# A helical minibinder against a Nakamurella cupin

The target is a Cupin 2 conserved barrel domain protein from Nakamurella, possibly one domain of a longer chain. Its site spans several strands and the adjoining loops, mixing aliphatic and aromatic side chains with charged ones.

Target sequence: MRMPIADEPAVPPPTGGRPFRRRTVRIAPGEARPYRPADWHDCLVVVESGEVLLELDSGARHTCRAGDILWLAGLPVRRLVNPGSVPVVIRTVRRR

The starting binder has 86 residues and three helices: MILKYIEKEIEKFFEKFIKAIRKIKSGKDNPPDAWKELLENFEKFEAFKKSAAKKAKKEEGEDEDETAEYIFFTFLKGFRERRKKR

Structure prediction before any mutation:
Amino acid sequence: MRMPIADEPAVPPPTGGRPFRRRTVRIAPGEARPYRPADWHDCLVVVESGEVLLELDSGARHTCRAGDILWLAGLPVRRLVNPGSVPVVIRTVRRR
Amino acid sequence: MILKYIEKEIEKFFEKFIKAIRKIKSGKDNPPDAWKELLENFEKFEAFKKSAAKKAKKEEGEDEDETAEYIFFTFLKGFRERRKKR
Repeated sequence: MRMPIADEPAVPPPTGGRPFRRRTVRIAPGEARPYRPADWHDCLVVVESGEVLLELDSGARHTCRAGDILWLAGLPVRRLVNPGSVPVVIRTVRRR
Repeated sequence: MILKYIEKEIEKFFEKFIKAIRKIKSGKDNPPDAWKELLENFEKFEAFKKSAAKKAKKEEGEDEDETAEYIFFTFLKGFRERRKKR
């Protein structure tokens, strides 16, 4: 039986910050964060722990889980929602 | 059909992403050049997504935003499946 690997990051973040800028985004259980393109458009988005629901302008909803690597630019994301009972930790990585 | 073309091209991107991620995970120092390669591959994937959406609209009348969403979530699902295999 396969289980989601909620606690294991798929990709460790880069060492140091010289060629890259890292940010951490946390979404508490039951909370949502409005999507602002300037925060996400040129970066890799790594779901490190927990699950986050991408809610699109169309009403479509997609779950992203720990280990997922996303590129959100060009998607009509309305907000990011944590429907679960544990915090969502998201790391972003972009060029300086 | 254009969707089959899109799916075949996405497969090529999976190979590039998986190889780059393996380099990062297996690297002794979490090498910056492997991260640069991964970012470049995602930038190319975005460019492919835009180009494929325009082609699907011109050739089959498909909505560009719906095509881009299809490509993104097809990639996400396929990436998860490749991570789960063997």

All structures here are computed, and every effect on binding is an estimate drawn from them, untested by experiment. Changes always refer to the binder, and each variant is compared with the working design, the best one so far.

## Helix 3 and the surface around target Leu44

The N30L+R80F variant is predicted to bind far less avidly than the starting design. Originally, binder Asn30 hydrogen-bonds to the backbone of target Pro13, while binder Arg80 bonds to the backbone of target Thr63 and forms a salt bridge with target Asp68. Neither hydrophobic replacement can make such bonds, which may be why the variant has no reliable placement.

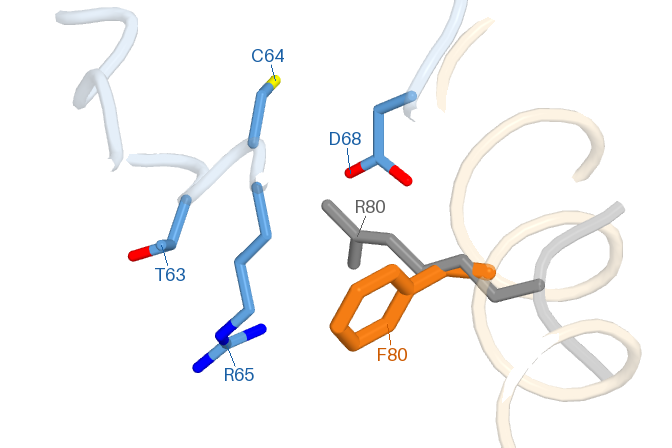
R80F, with the old side chain gray, the new one orange, and target Thr63, Cys64, Arg65 and Asp68 blue. The close-ups each come from a single predicted structure, whose polar contacts are dashed; some don't hold up in repeat predictions, and the text doesn't count them.

After Y70F, the binder is expected to bind tighter, and the change is kept. This helix 3 position makes no lasting target contact with or without its hydroxyl, so the contacts do not explain the gain.

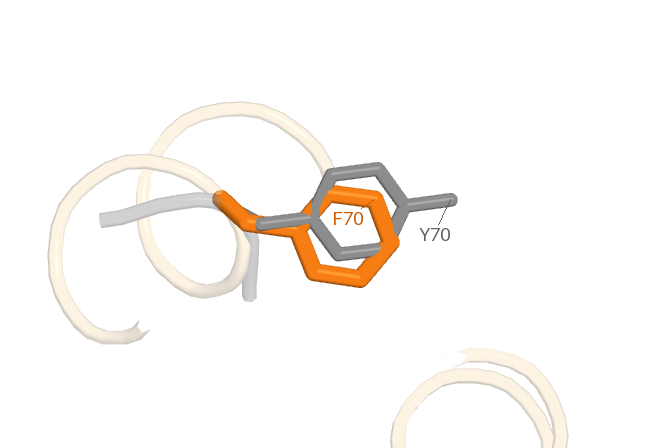
Y70F, with no target residue near enough to draw.

The L39K variant shows greatly reduced predicted binding. Binder Leu39, on helix 2, rests against target Phe20 and Leu44, whereas lysine leaves the binding mode uncertain. Burying a charge among these nonpolar groups is probably costly.

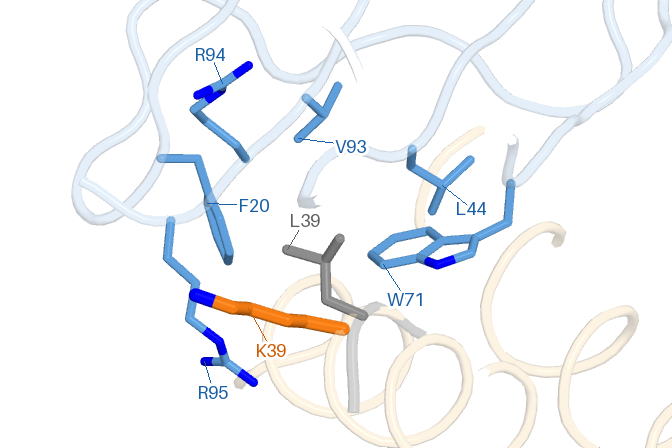
L39K laid onto the earlier design's pose, near target Phe20, Leu44, Trp71 and Val93.

The I24K+F42M variant is predicted to bind far less avidly than the working design, with no dependable pose. In the starting complex, binder Ile24 on helix 1 meets target Val11 and Pro12, and binder Phe42 on helix 2 covers target Leu44, Ile69 and Trp71. Either the added charge or the missing ring could disrupt this hydrophobic packing.

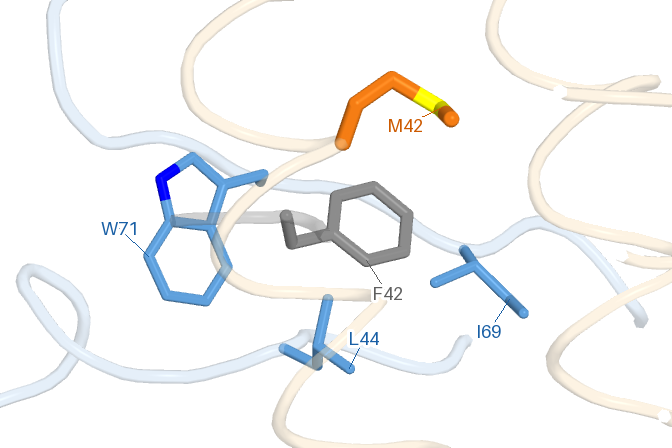
F42M beside target Leu44, Ile69 and Trp71.

## Around target Phe20 and His62

After P32D+K36F, the binder is expected to bind tighter, and both changes carry forward. The old helix 2 residues only graze the target. Binder Asp32 now hydrogen-bonds to target Thr15 and the backbone of Gly16 and touches target Phe20, while binder Phe36 lies against target Pro19 and Phe20. Both the polar bonds and the ring packing plausibly help, but their shares cannot be separated.

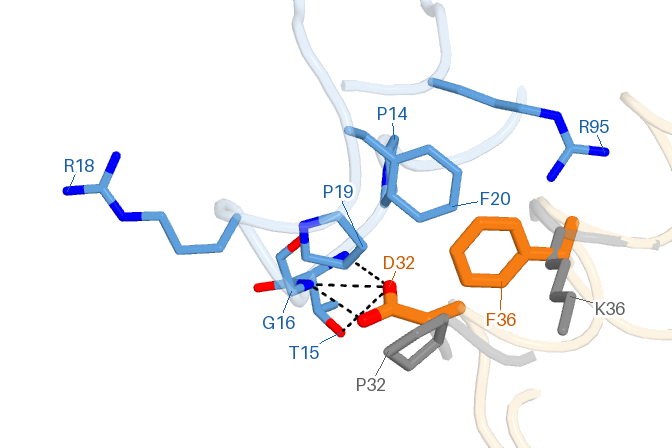
P32D+K36F with target Thr15, Gly16, Pro19 and Phe20.

The F73K variant shows improved modeled binding and becomes the working design. Both side chains reach from helix 3 to target His62. The difference lies nearby: binder Glu69 gains packing and a hydrogen bond with that histidine, giving up target Ser58 and Pro76. A flexible, positive lysine may help position this glutamate, one helical turn away.

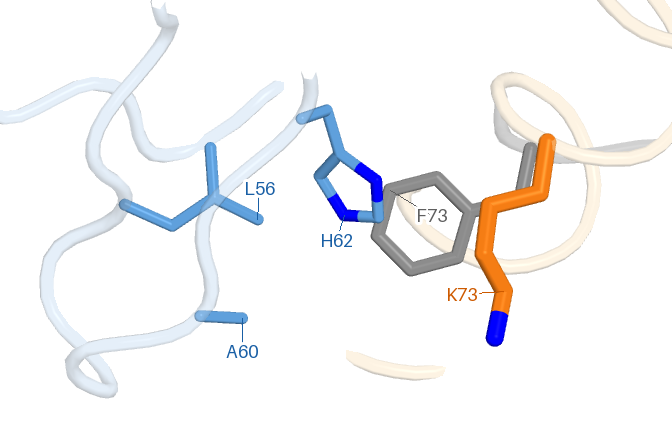
F73K near target Leu56, Ala60 and His62.

The E43Q+K73F variant is predicted to bind less avidly than the working design. Binder Gln43, on helix 2, still touches target Trp71 but lacks the glutamate's salt bridge to target Arg95. With phenylalanine restored, binder Glu69 also leaves target His62. Either loss could contribute.

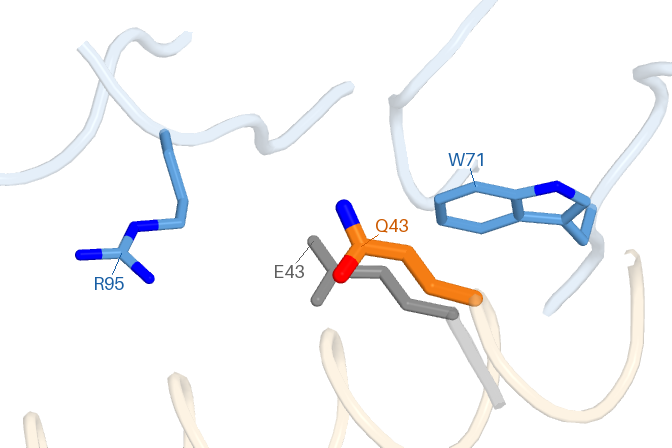
E43Q beside target Trp71 and Arg95.

## The target's Ile69 strand and neighboring Trp71

After L76F+F79M, the binder is expected to bind much more loosely and cannot be placed reliably. On helix 3 of the working design, Leu76 meets target Asp68 and Phe79 meets target Ile69. Enlarging one side chain and removing the other's ring may spoil the fit, even though both stay hydrophobic.

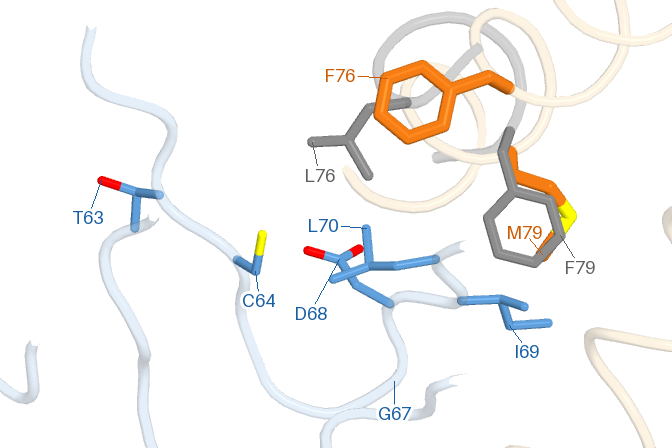
L76F+F79M along target Gly67, Asp68, Ile69 and Leu70.

The I21M+L39A variant shows sharply reduced predicted binding. Binder Met21, on helix 1, retains contact with target Ile69 and adds Val46. Binder Ala39, however, hardly reaches the target, where leucine covers Phe20, Leu44 and Val93. That lost packing is a plausible cause, although the change is not tested alone.

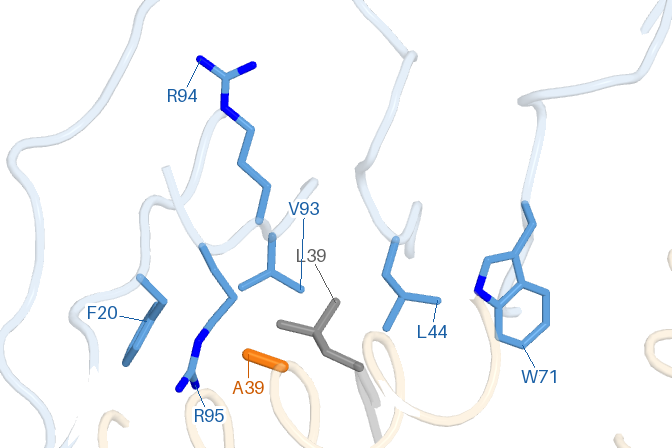
L39A facing target Phe20, Leu44, Trp71 and Val93.

The E46I variant is predicted to bind far less avidly than the working design. On helix 2, isoleucine still lies against target Trp71 but cannot replace the glutamate's hydrogen bond to it. Binder Glu69 also loses packing with target Leu56 and His62. Nonpolar contact alone seems insufficient at binder position 46.

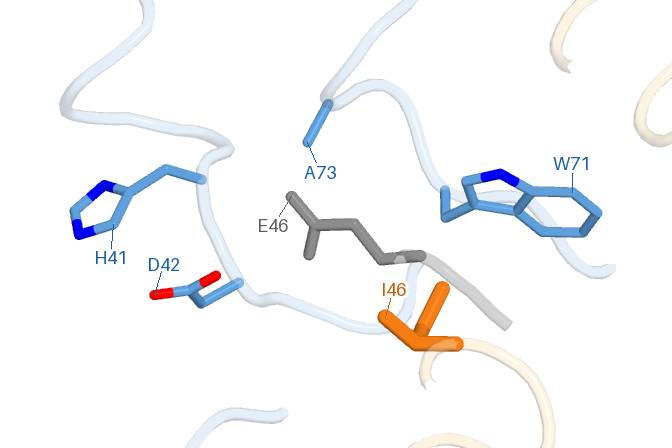
E46I among target His41, Asp42, Trp71 and Ala73.

## The start of helix 2 and the face of helix 3

After W35K+A68T, the binder is expected to bind much more loosely. Binder Trp35 spans target Pro14, Phe20 and Val93. Lysine keeps only Phe20 and brings its positive charge near target Arg22. Repulsion and reduced hydrophobic cover may outweigh the new contact between binder Thr68 and target Leu75, though the threonine could itself be unfavorable.

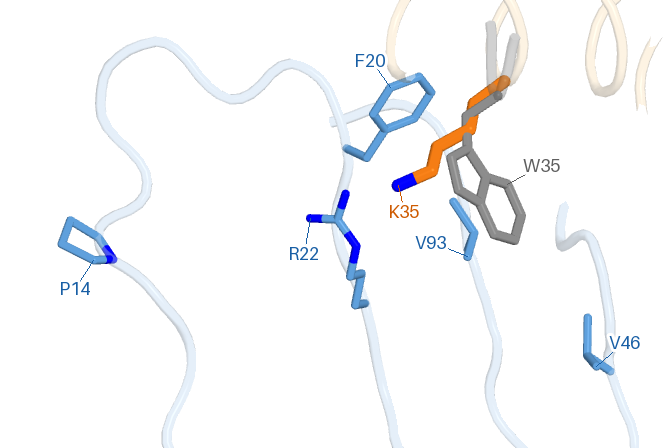
W35K with target Pro14, Phe20, Arg22 and Val93.

The D32P+A68D variant shows greatly reduced modeled binding. Proline at binder position 32 touches target Val11, giving up the aspartate's bond to the target Thr15 backbone and its contact with Phe20. Binder Asp68, like alanine, only skims target Gly74 and Leu75. The lost bond or a charge beside that nonpolar loop could be responsible.

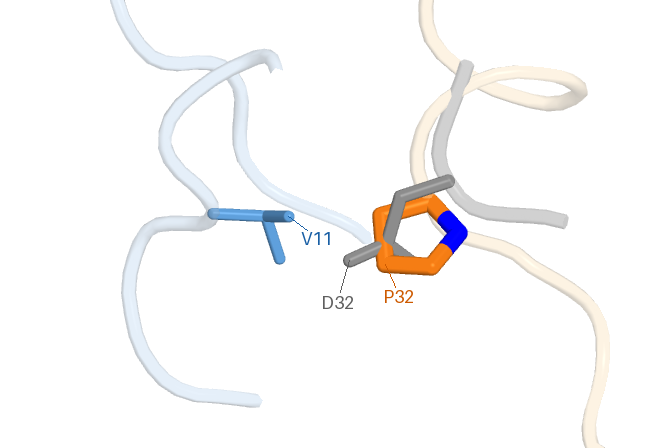
D32P near target Val11, with the old binder laid onto the new pose.

The L38Q+F72Y variant is predicted to bind far less avidly than the working design, and no convincing complex emerges. Binder Leu38 normally touches target Leu44, and binder Phe72 nestles among target Leu54, His62, Leu70 and Leu75. Both changes put polar groups into largely hydrophobic surroundings, where they may shed water without finding new partners.

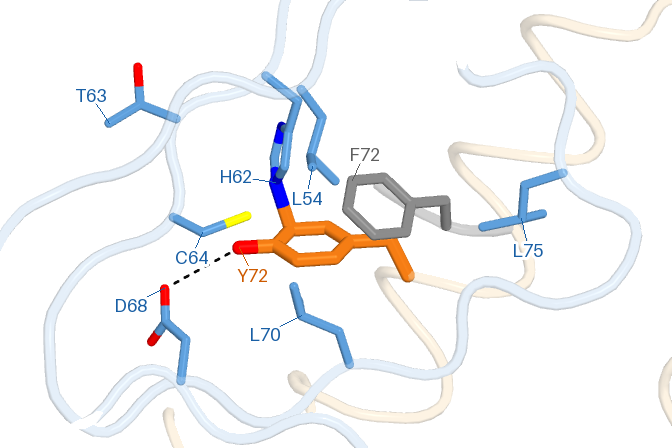
F72Y among target Leu54, His62, Leu70 and Leu75.

After R80H, the binder is expected to bind much more loosely. Histidine merely brushes target Arg65, losing the arginine's salt bridge to target Asp68 and its bond to the Thr63 backbone. This single change suggests that arginine's reach and charge matter, consistent with the earlier variant carrying R80F.

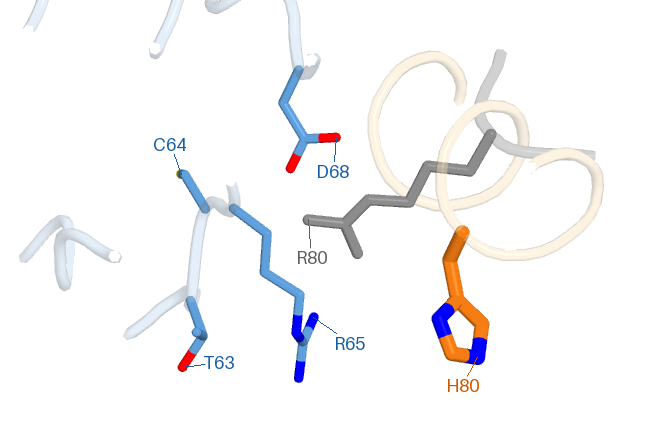
R80H beside target Thr63, Cys64, Arg65 and Asp68.

The W35V+K49T variant shows improved predicted binding, and both changes are kept. Binder Val35 retains only target Phe20, while Thr49, farther along helix 2, loses the lysine's bonds to the backbone of target Trp71 and Ala73. Elsewhere, binder Asp32 gains target Pro19, and binder Leu39 trades target Val93 for Trp71. These contacts do not readily explain the gain. Position 35 evidently need not be large, and valine may suit it better than lysine because it is nonpolar.

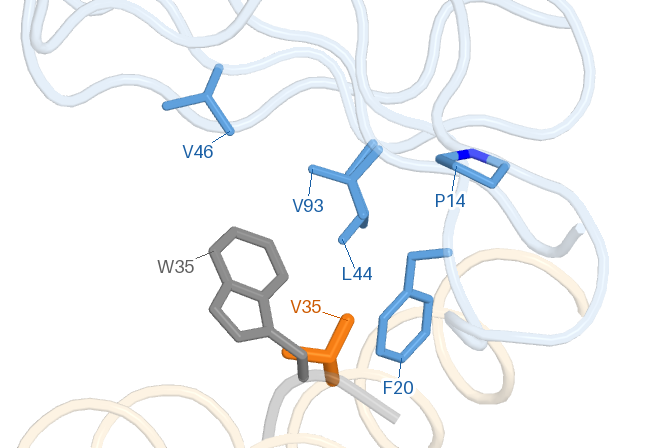
W35V facing target Pro14, Phe20, Leu44 and Val93.

## Charged neighbors and strand backbone

The F36D+L39F variant is predicted to bind far less avidly than the working design. Binder Asp36 exchanges packing on target Pro19 and Phe20 for salt bridges with target Arg18 and Arg95. Binder Phe39 keeps the leucine's partners and adds target Cys43, Val93, Arg94 and Arg95. The added contacts leave the decline unexplained, though crowding or the loss of the binder's Phe36 ring might account for it.

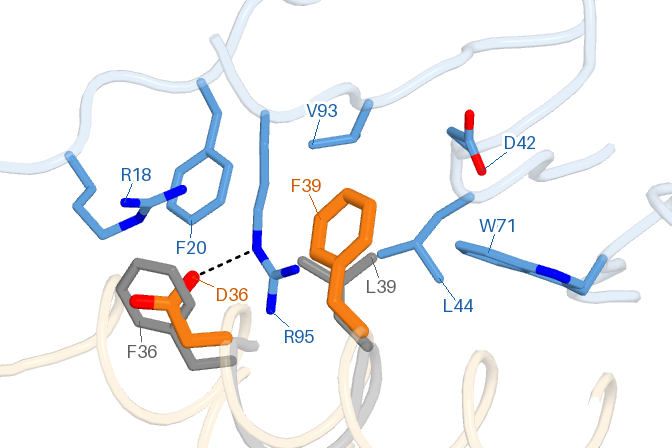
F36D+L39F with target Arg18, Phe20, Leu44, Trp71 and Arg95.

After E40A+E46R, the binder is expected to bind much more loosely. Binder position 40 only grazes target Arg95 either way. Binder Arg46 turns a like-charge encounter with target Asp42 into a salt bridge, but loses the hydrogen bond to target Trp71, and binder Leu39 slips off target Leu44 and Trp71. Together with E46I, this suggests that the hydrogen bond matters more than charge matching, though E40A may contribute.

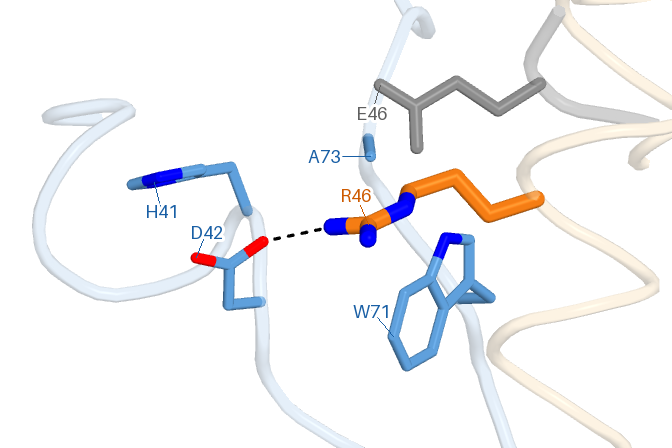
E46R among target His41, Asp42, Trp71 and Ala73.

The L3F+F75Y variant shows improved modeled binding, and both changes carry forward. Binder position 3, on helix 1, has no persistent target contact before or after. On helix 3, Phe75 scarcely reaches target Ile69, whereas tyrosine packs against it and hydrogen-bonds to its backbone. A hydroxyl satisfying an exposed backbone group is a plausible explanation, but an indirect effect of L3F remains possible.

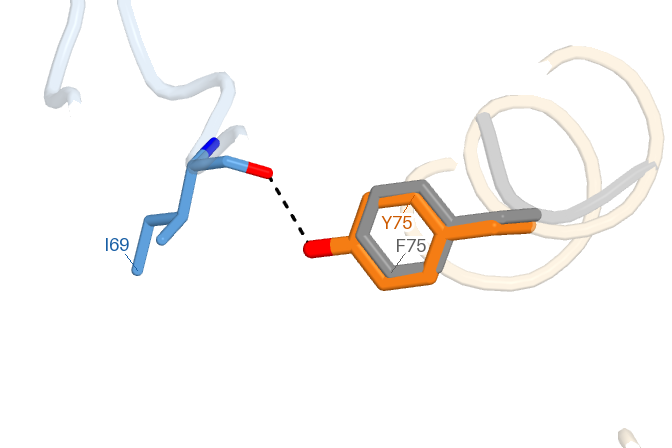
F75Y beside target Ile69.

## The whole interface

The best design overall carries L3F+P32D+W35V+K36F+K49T+Y70F+F73K+F75Y and is predicted to bind far better than the start, with a confidently modeled interface.

Final sequence: MIFKYIEKEIEKFFEKFIKAIRKIKSGKDNPDDAVFELLENFEKFEAFTKSAAKKAKKEEGEDEDETAEFIFKTYLKGFRERRKKR

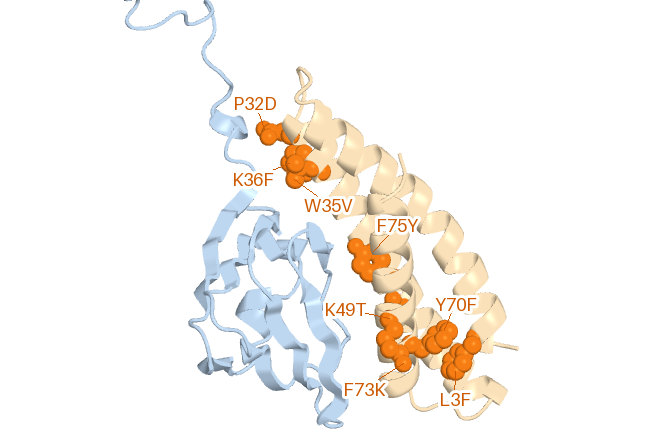
The final complex, with the target pale blue, the binder pale orange and side chains that differ from the start as orange spheres.

The predictions favor a closely fitted hydrophobic center. Binder Leu38, Leu39 and Phe42 together cover target Phe20, Leu44, Ile69 and Trp71, with the nonpolar Val35 and aromatic Phe36 of the binder also meeting target Phe20. On helix 3, Phe72 sits among the target's leucines, while binder Leu76 and Phe79 follow target Asp68 and Ile69.

Around that center, they favor specific polar partners: binder Glu43 for target Arg95, binder Glu46 for target Trp71, and the long binder Arg80 for target Asp68. They also lean toward aspartate at binder position 32, lysine at 73 beside the binder's Glu69, and tyrosine at 75 for the target Ile69 backbone. Several of these preferences rest only on paired changes.

The predictions disfavor charged or polar groups in the hydrophobic patches, a positive charge near target Arg22, and variants that shrink or enlarge binder Leu39. They also disfavor giving up the hydrogen bonds of binder Glu46 or Arg80, and a new salt bridge does not necessarily repay the contacts it displaces.